Target, a GAF domain-containing protein from Betaproteobacteria: MVNDEQRRLEKLYALGLLDSAPEDFFDTITRVASTILDTPISLISLVDEHRQWFKSKHGVEVSETARDISFCTHAVESGEQLIVENALTDERFARNPLVLNAPNIRFYAGIPIKSLEGYALGTLCVIDEKPKKPTEKELAG

Starting binder, a nanobody (VHH): QVQLVESGGGLVQAEGSLRLSCLVSGDLLRYFDVGWYRQAPGKQREFVARITVSGRTTYADSVRGRFTISKDNSKKTLYLQMGSLQPEDTAVYYCRLELFPGYWGQGTQVTVSS

Backbone model:
Amino acid sequence: MVNDEQRRLEKLYALGLLDSAPEDFFDTITRVASTILDTPISLISLVDEHRQWFKSKHGVEVSETARDISFCTHAVESGEQLIVENALTDERFARNPLVLNAPNIRFYAGIPIKSLEGYALGTLCVIDEKPKKPTEKELAG
Amino acid sequence: QVQLVESGGGLVQAEGSLRLSCLVSGDLLRYFDVGWYRQAPGKQREFVARITVSGRTTYADSVRGRFTISKDNSKKTLYLQMGSLQPEDTAVYYCRLELFPGYWGQGTQVTVSS
Repeated sequence: MVNDEQRRLEKLYALGLLDSAPEDFFDTITRVASTILDTPISLISLVDEHRQWFKSKHGVEVSETARDISFCTHAVESGEQLIVENALTDERFARNPLVLNAPNIRFYAGIPIKSLEGYALGTLCVIDEKPKKPTEKELAG
Repeated sequence: QVQLVESGGGLVQAEGSLRLSCLVSGDLLRYFDVGWYRQAPGKQREFVARITVSGRTTYADSVRGRFTISKDNSKKTLYLQMGSLQPEDTAVYYCRLELFPGYWGQGTQVTVSS
């Protein structure tokens, strides 16, 4: 368990993306995701040891938060997409500071971004303050 | 409810030192980046210092080497140690918690006399 997380972090650090300047490639991806899912917020979140750091952020100004309150961490740990249709009714998130305070998350959808070796390094996600049930077509896009 | 309460301001002579504190409600200091800003009379509010969740610090050029930002999560307090103070450091100092959007305290006055 610890060695697997250490290897995941090694792959993340090898990318050299943490704390780097914004890049048009990633910003285009978050902008498109926001459009496809019709959400005000989209992020590419990299999950570091103790924080999530946003390589791309559409609709928000914040650069990072603690890992403990991250929705994206749940997708990273499972290695699978995470869909939360209404965070207020989900035991994992109902008392989360990001749900109780701005941005008042209700809807979250995220897919893991994986290294070639299969380690989940972060997520591409979309976020809305309103509950949502995405269609299969929207999720495929 | 988010609450930020600054303290420690006052009058100090040039070349003096002062330590500002900002008490942050709940466990919010643990989860979000925090910083100090200041606003001199007739001027726009400007960035002073920031400390990240992981403890990395960033300073405005005008204060680098003279001010030190720190925090103590167990005391829920953000600090700004200000040294080598000059009259141009006179301003209202605000703490800011970097939520979406950020939250501001009410500020504490720092006055540096010559």

The site on the target combines nonpolar side chains (F54, V60, V62, I69, P97, L98, P103), a strand running through E64, T65 and A66, and a polar rim that includes D19, R51, D68 and N101. Residues are numbered sequentially along each chain, without an antibody numbering scheme.

All structures and outcomes here come from computing and comparing modelled complexes, and none is measured. Each round changes the parent, meaning the best binder so far.

Q: What is the predicted impact of D33S on binding strength?

A: It is essentially unaffected, so the parent stays. In the binder's CDR1, D33 lies against the target's E64, one negative charge beside another. Serine removes that repulsion but also most of the contact, and the two effects may cancel.

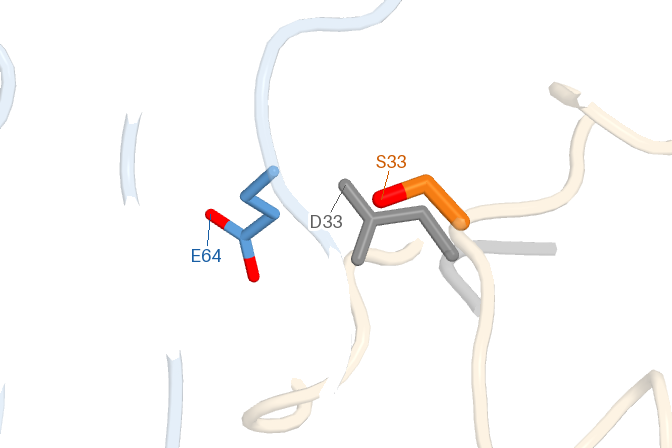
D33S beside the target's E64, with the old side chain gray, the new one orange and target residues blue. Each close-up shows one of several predicted models, with close polar atoms joined by dashes; the text counts only contacts that most of the models share.

Q: Is my colleague correct that Y31F/F32L/F100N should bind more poorly than the parent?

A: Yes, far more poorly in the prediction, and it is dropped. In the parent's CDR1, Y31 rests on the target's A66, D68, I69 and P97, and F32 on its T65, I69 and L98. In CDR3, F100 covers the target's F54, V60, V62, T65, L98 and P103. The variant cannot be placed reliably. Losing two aromatic rings from this greasy surface is a plausible cause, though no change is isolated.

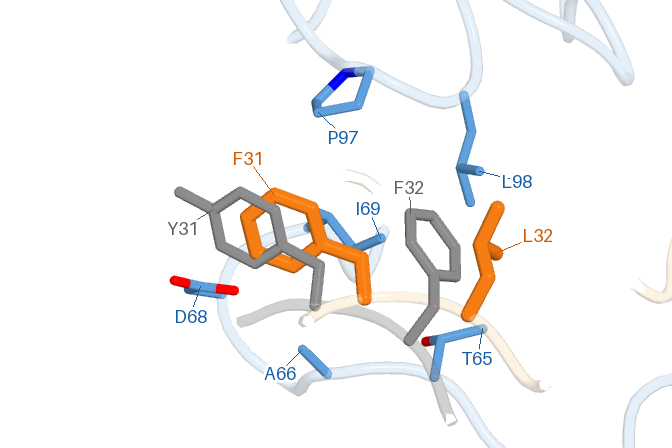
Y31F and F32L with the target's T65, A66, D68, I69, P97 and L98.

Q: Does T52A/E98I/P101V retain, exceed or fall short of the parent's modelled binding?

A: It falls short and is set aside. The binder's T52 (CDR2), E98 and P101 (both CDR3) only graze the target's E64, V62 and A102, respectively. Such light contacts do not explain the loss, and the variant's position is uncertain. Altered loop shape is one possibility.

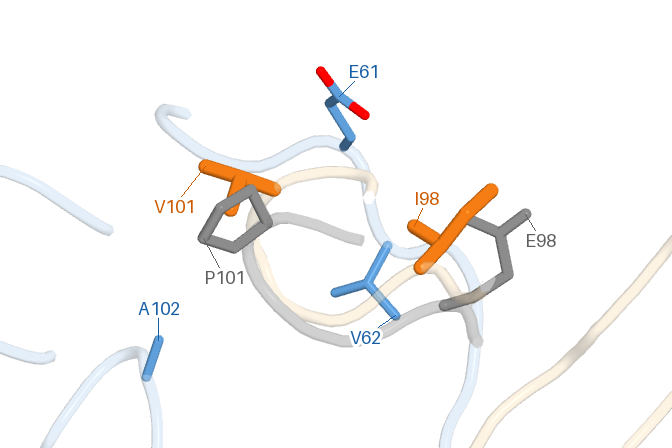
E98I and P101V near the target's E61, V62 and A102.

Q: What effect is R56N/E98N expected to have on affinity?

A: Nothing discernible, so the parent stands. The binder's R56, in CDR2, forms salt bridges with the target's D19 and E64 but also sits near its positive R51. Asparagine gives up attraction and repulsion together, which may explain the tie. Binder position 98 brushes the target's V62 either way.

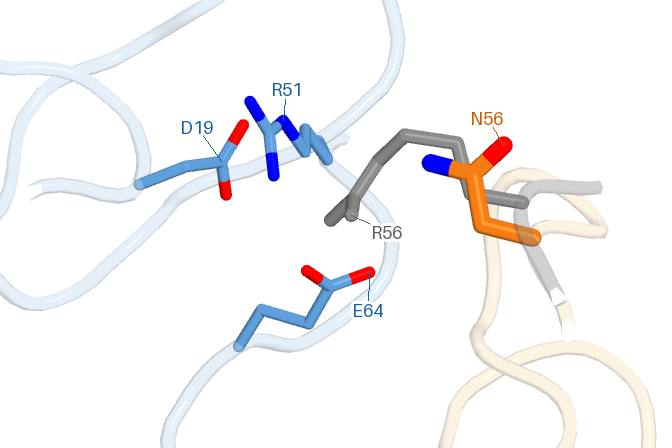
R56N with the target's D19, R51 and E64.

Q: Which is predicted to bind more strongly, L28F or the parent?

A: The variant appears stronger and becomes the parent. In CDR1, leucine hardly reaches the target's N101, whereas the broader phenylalanine ring lies against it, probably adding useful buried surface. Elsewhere, the binder's D33 and S54 gain hydrogen bonds to the target's S63 and E64. Binder V53 trades the target's A66 for E64, and binder F100 loses the target's F54 and T65.

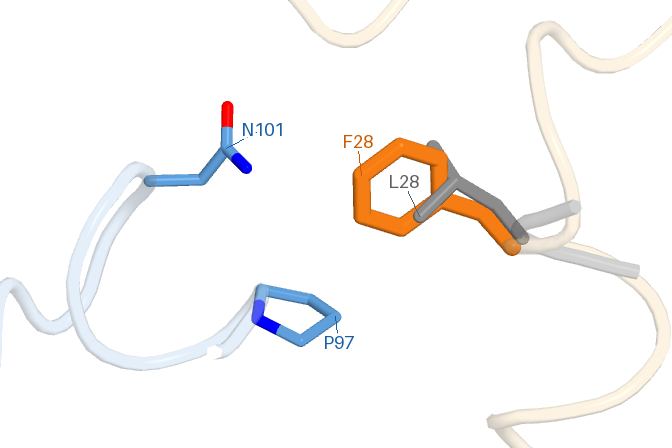
L28F beside the target's P97 and N101.

Q: Could you say whether the binder is expected to attach better after Y31W/L99G?

A: Yes, better in the model, and both changes carry forward. Like tyrosine, W31 makes a backbone hydrogen bond with the target's A66 and covers its I69 and P97, though it no longer packs against A66. In CDR3, glycine replaces a leucine that only skimmed the target. Binder F100 regains the target's F54 and T65, and V53 regains A66, while F32 loses I69 and the two new hydrogen bonds disappear. Glycine may let CDR3 settle more closely, but neither change can be credited alone.

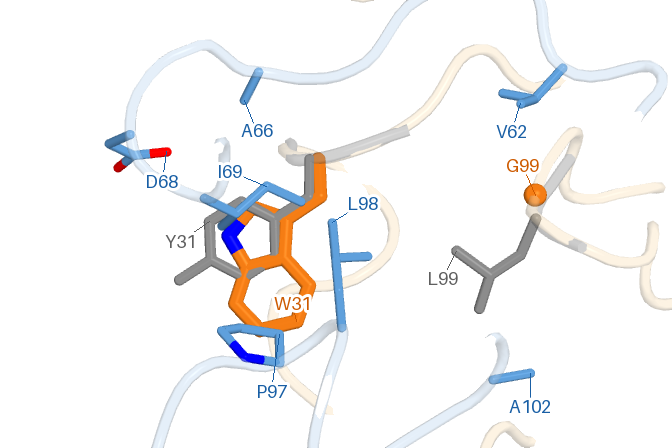
Y31W and L99G with the target's V62, A66, D68, I69, P97, L98 and A102.

Q: How does R30I/D33S/F100S affect computed binding strength?

A: It decreases sharply, and the parent is kept. In CDR1, isoleucine abolishes R30's salt bridge with the target's D68. Small, polar S100 holds only the target's V60 out of the patch that phenylalanine covered. D33S again loosens contact with the target's E64, but it was neutral earlier, so the other two changes are likelier causes.

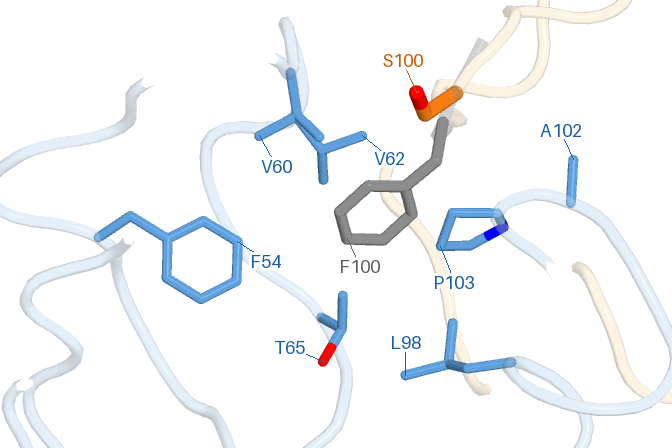
F100S with the target's F54, V60, V62, T65, L98, A102 and P103.

Q: A colleague expects F32I to bind more poorly than the parent. Do you agree?

A: Yes, the predicted loss is large, and the change is discarded. Binder F32 spans the target's T65 and L98, while isoleucine reaches only T65. Binder F100 also slips off T65, though S54 regains its hydrogen bond to the target's E64. Since both side chains are nonpolar, this lone change suggests that the ring's size and flat shape matter.

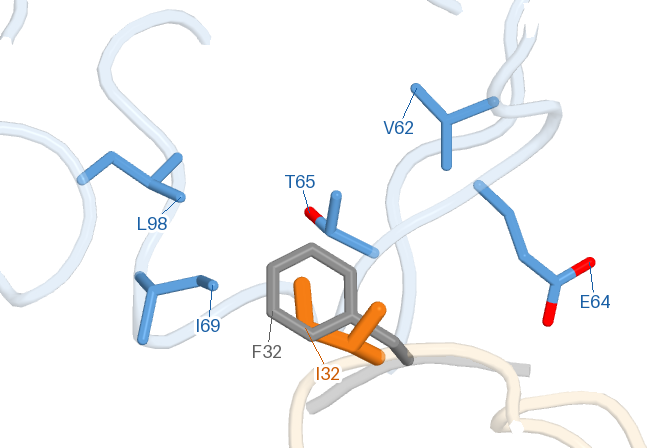
F32I with the target's V62, E64, T65, I69 and L98.

Q: Is G99D/F100Y predicted to match, exceed or fall short of the parent?

A: It falls far short and goes no further. Binder D99 presses against the target's V62 and its acidic E61. Y100 leaves the nonpolar patch to lie on the target's A102 and hydrogen-bond with its backbone. Either the added charge or a hydroxyl that is costly to bury could displace the loop.

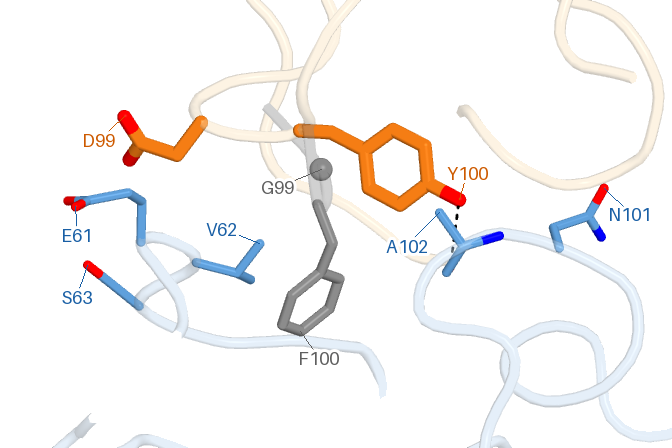
G99D and F100Y near the target's E61, V62, S63, N101 and A102, with the old binder laid onto the new pose.

Q: How would you evaluate the effect of V53R on modelled affinity?

A: Affinity decreases greatly, so valine stays. In CDR2, V53 sits against the target's T65 and A66 and makes a backbone hydrogen bond with its E64. With arginine, no dependable binding position emerges. A long, charged side chain probably cannot fit where the two proteins meet so closely.

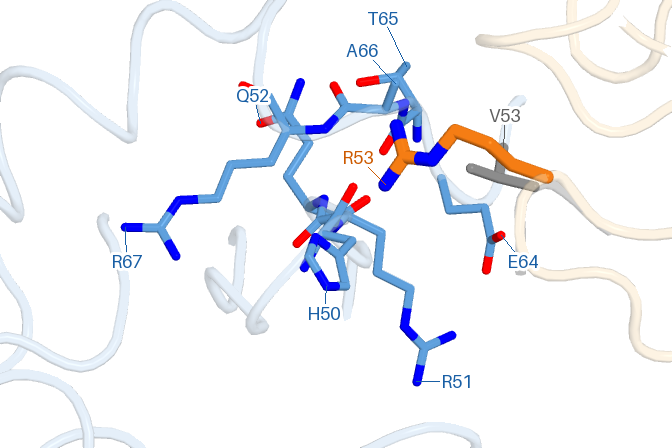
V53R laid onto the parent's pose, near the target's H50, R51, Q52, E64, T65, A66 and R67.

Q: Ranking W31T/R56G against the parent, which should bind more strongly?

A: The parent does in the prediction, and it remains. Binder T31 keeps the backbone bond to the target's A66 and touches A66 and I69, but misses P97. Glycine removes R56's salt bridge to the target's D19. That bridge seemed dispensable earlier, which points tentatively to the missing ring at binder position 31.

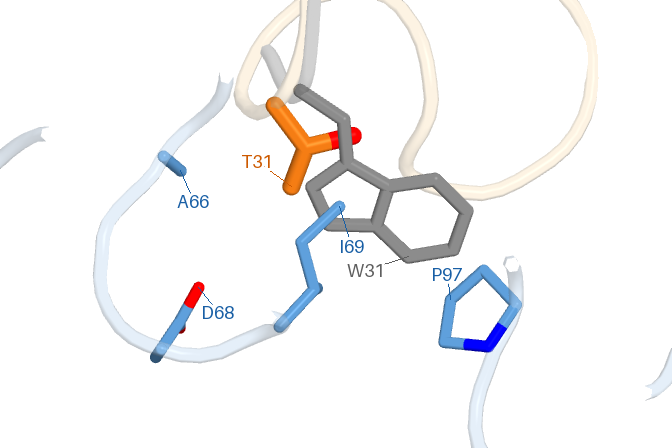
W31T with the target's A66, D68, I69 and P97.

Q: After W31Y/T52S/G99P, is the binder predicted to attach better than before?

A: No, much less well, and the variant is dropped. Binder Y31 keeps tryptophan's contacts, and positions 52 and 99 still only skim the target. However, binder F100 loses the target's T65 and L98, and D33 loses E64, despite gains by F32 on I69 and S54 on E64. Rigid proline may bend CDR3 away from its patch.

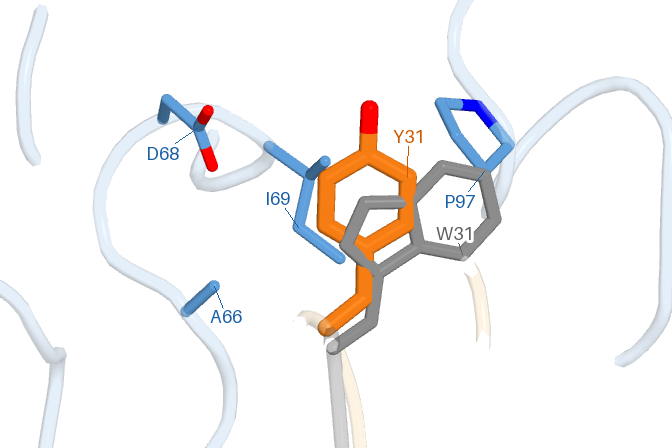
W31Y with the target's A66, D68, I69 and P97.

Q: What impact does E98Y/F100V have on predicted binding strength?

A: It decreases, so neither change is kept. Binder position 98 still just brushes the target's V62. V100 retains only the target's V62 and P103, suggesting that valine has suitable chemistry but too little reach.

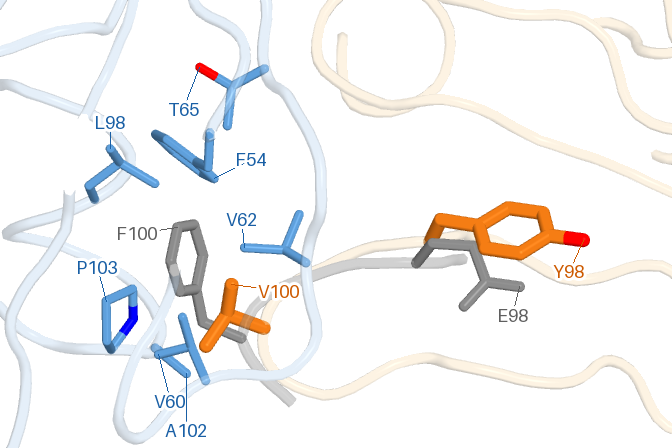
E98Y and F100V with the target's F54, V60, V62, T65, L98, A102 and P103.

Q: My colleague thinks W31Y/D33P will bind more poorly than the parent. What is your opinion?

A: No, modelled binding is comparable, and the parent stays. Binder Y31 preserves the contacts with the target's A66, I69 and P97. P33 rests on the target's E64 without a like charge, and binder R50 gains a hydrogen bond to the target's S63. Tyrosine thus seems acceptable, making T52S or G99P the likelier cause of the earlier drop.

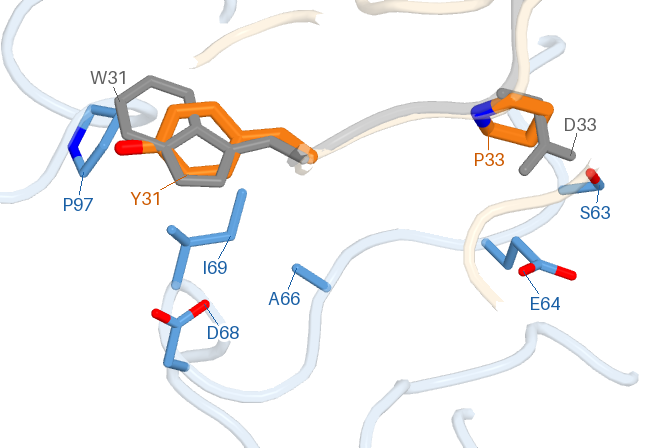
W31Y and D33P with the target's S63, E64, A66, D68, I69 and P97.

Q: Does S54I/G102S/Y103R keep, exceed or fall short of the parent's computed binding?

A: It exceeds it and becomes the parent. In CDR2, S54 scarcely met the target's E64, whereas isoleucine lies against its R51, whose long carbon stem can suit a nonpolar partner. In CDR3, neither S102 nor R103 holds a lasting contact, Y103's light touch on the target's A102 goes, and F100 loses the target's F54. The new R51 contact is the most visible explanation, but it is not isolated.

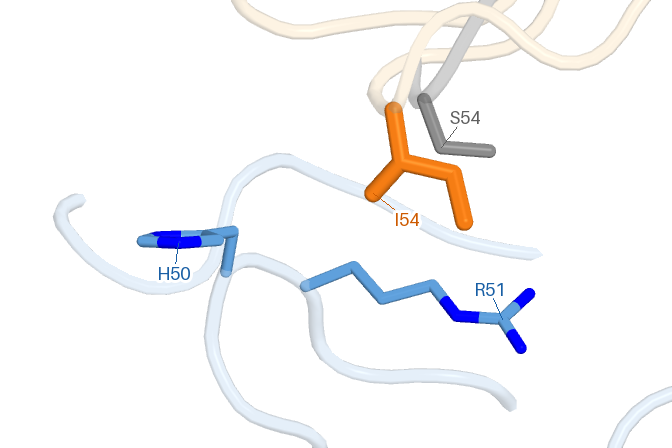
S54I beside the target's H50 and R51.

The best design overall carries L28F/Y31W/S54I/L99G/G102S/Y103R and is predicted to bind far better than the starting binder, with a confidently modelled interface.

Final binder: QVQLVESGGGLVQAEGSLRLSCLVSGDFLRWFDVGWYRQAPGKQREFVARITVIGRTTYADSVRGRFTISKDNSKKTLYLQMGSLQPEDTAVYYCRLEGFPSRWGQGTQVTVSS

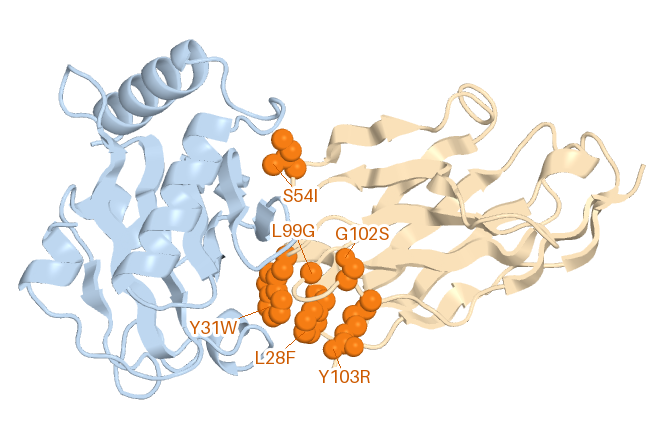
The final complex, with the target pale blue, the binder pale orange and side chains that differ from the start as orange spheres.

Against this target, the predictions favor an aromatic core. They prefer phenylalanine at binder position 100, over the target's V60, V62, T65, L98 and P103, and at position 32, beside its T65. Binder position 31 suits tryptophan or tyrosine over the target's I69 and P97, with a backbone bond to A66, and position 53 suits compact valine against the strand.

At the rim, phenylalanine at binder position 28 is favored against the target's N101. Less certainly, so are isoleucine at 54 against the target's R51, arginine at 30 paired with its D68, and glycine at 99. Binder positions 33 and 56 look more tolerant.

The predictions argue against arginine at binder position 53 and against trading the ring at 32 for isoleucine. On evidence from combined changes, they also disfavor smaller or more polar residues at 100, threonine at 31, and aspartate or proline at 99.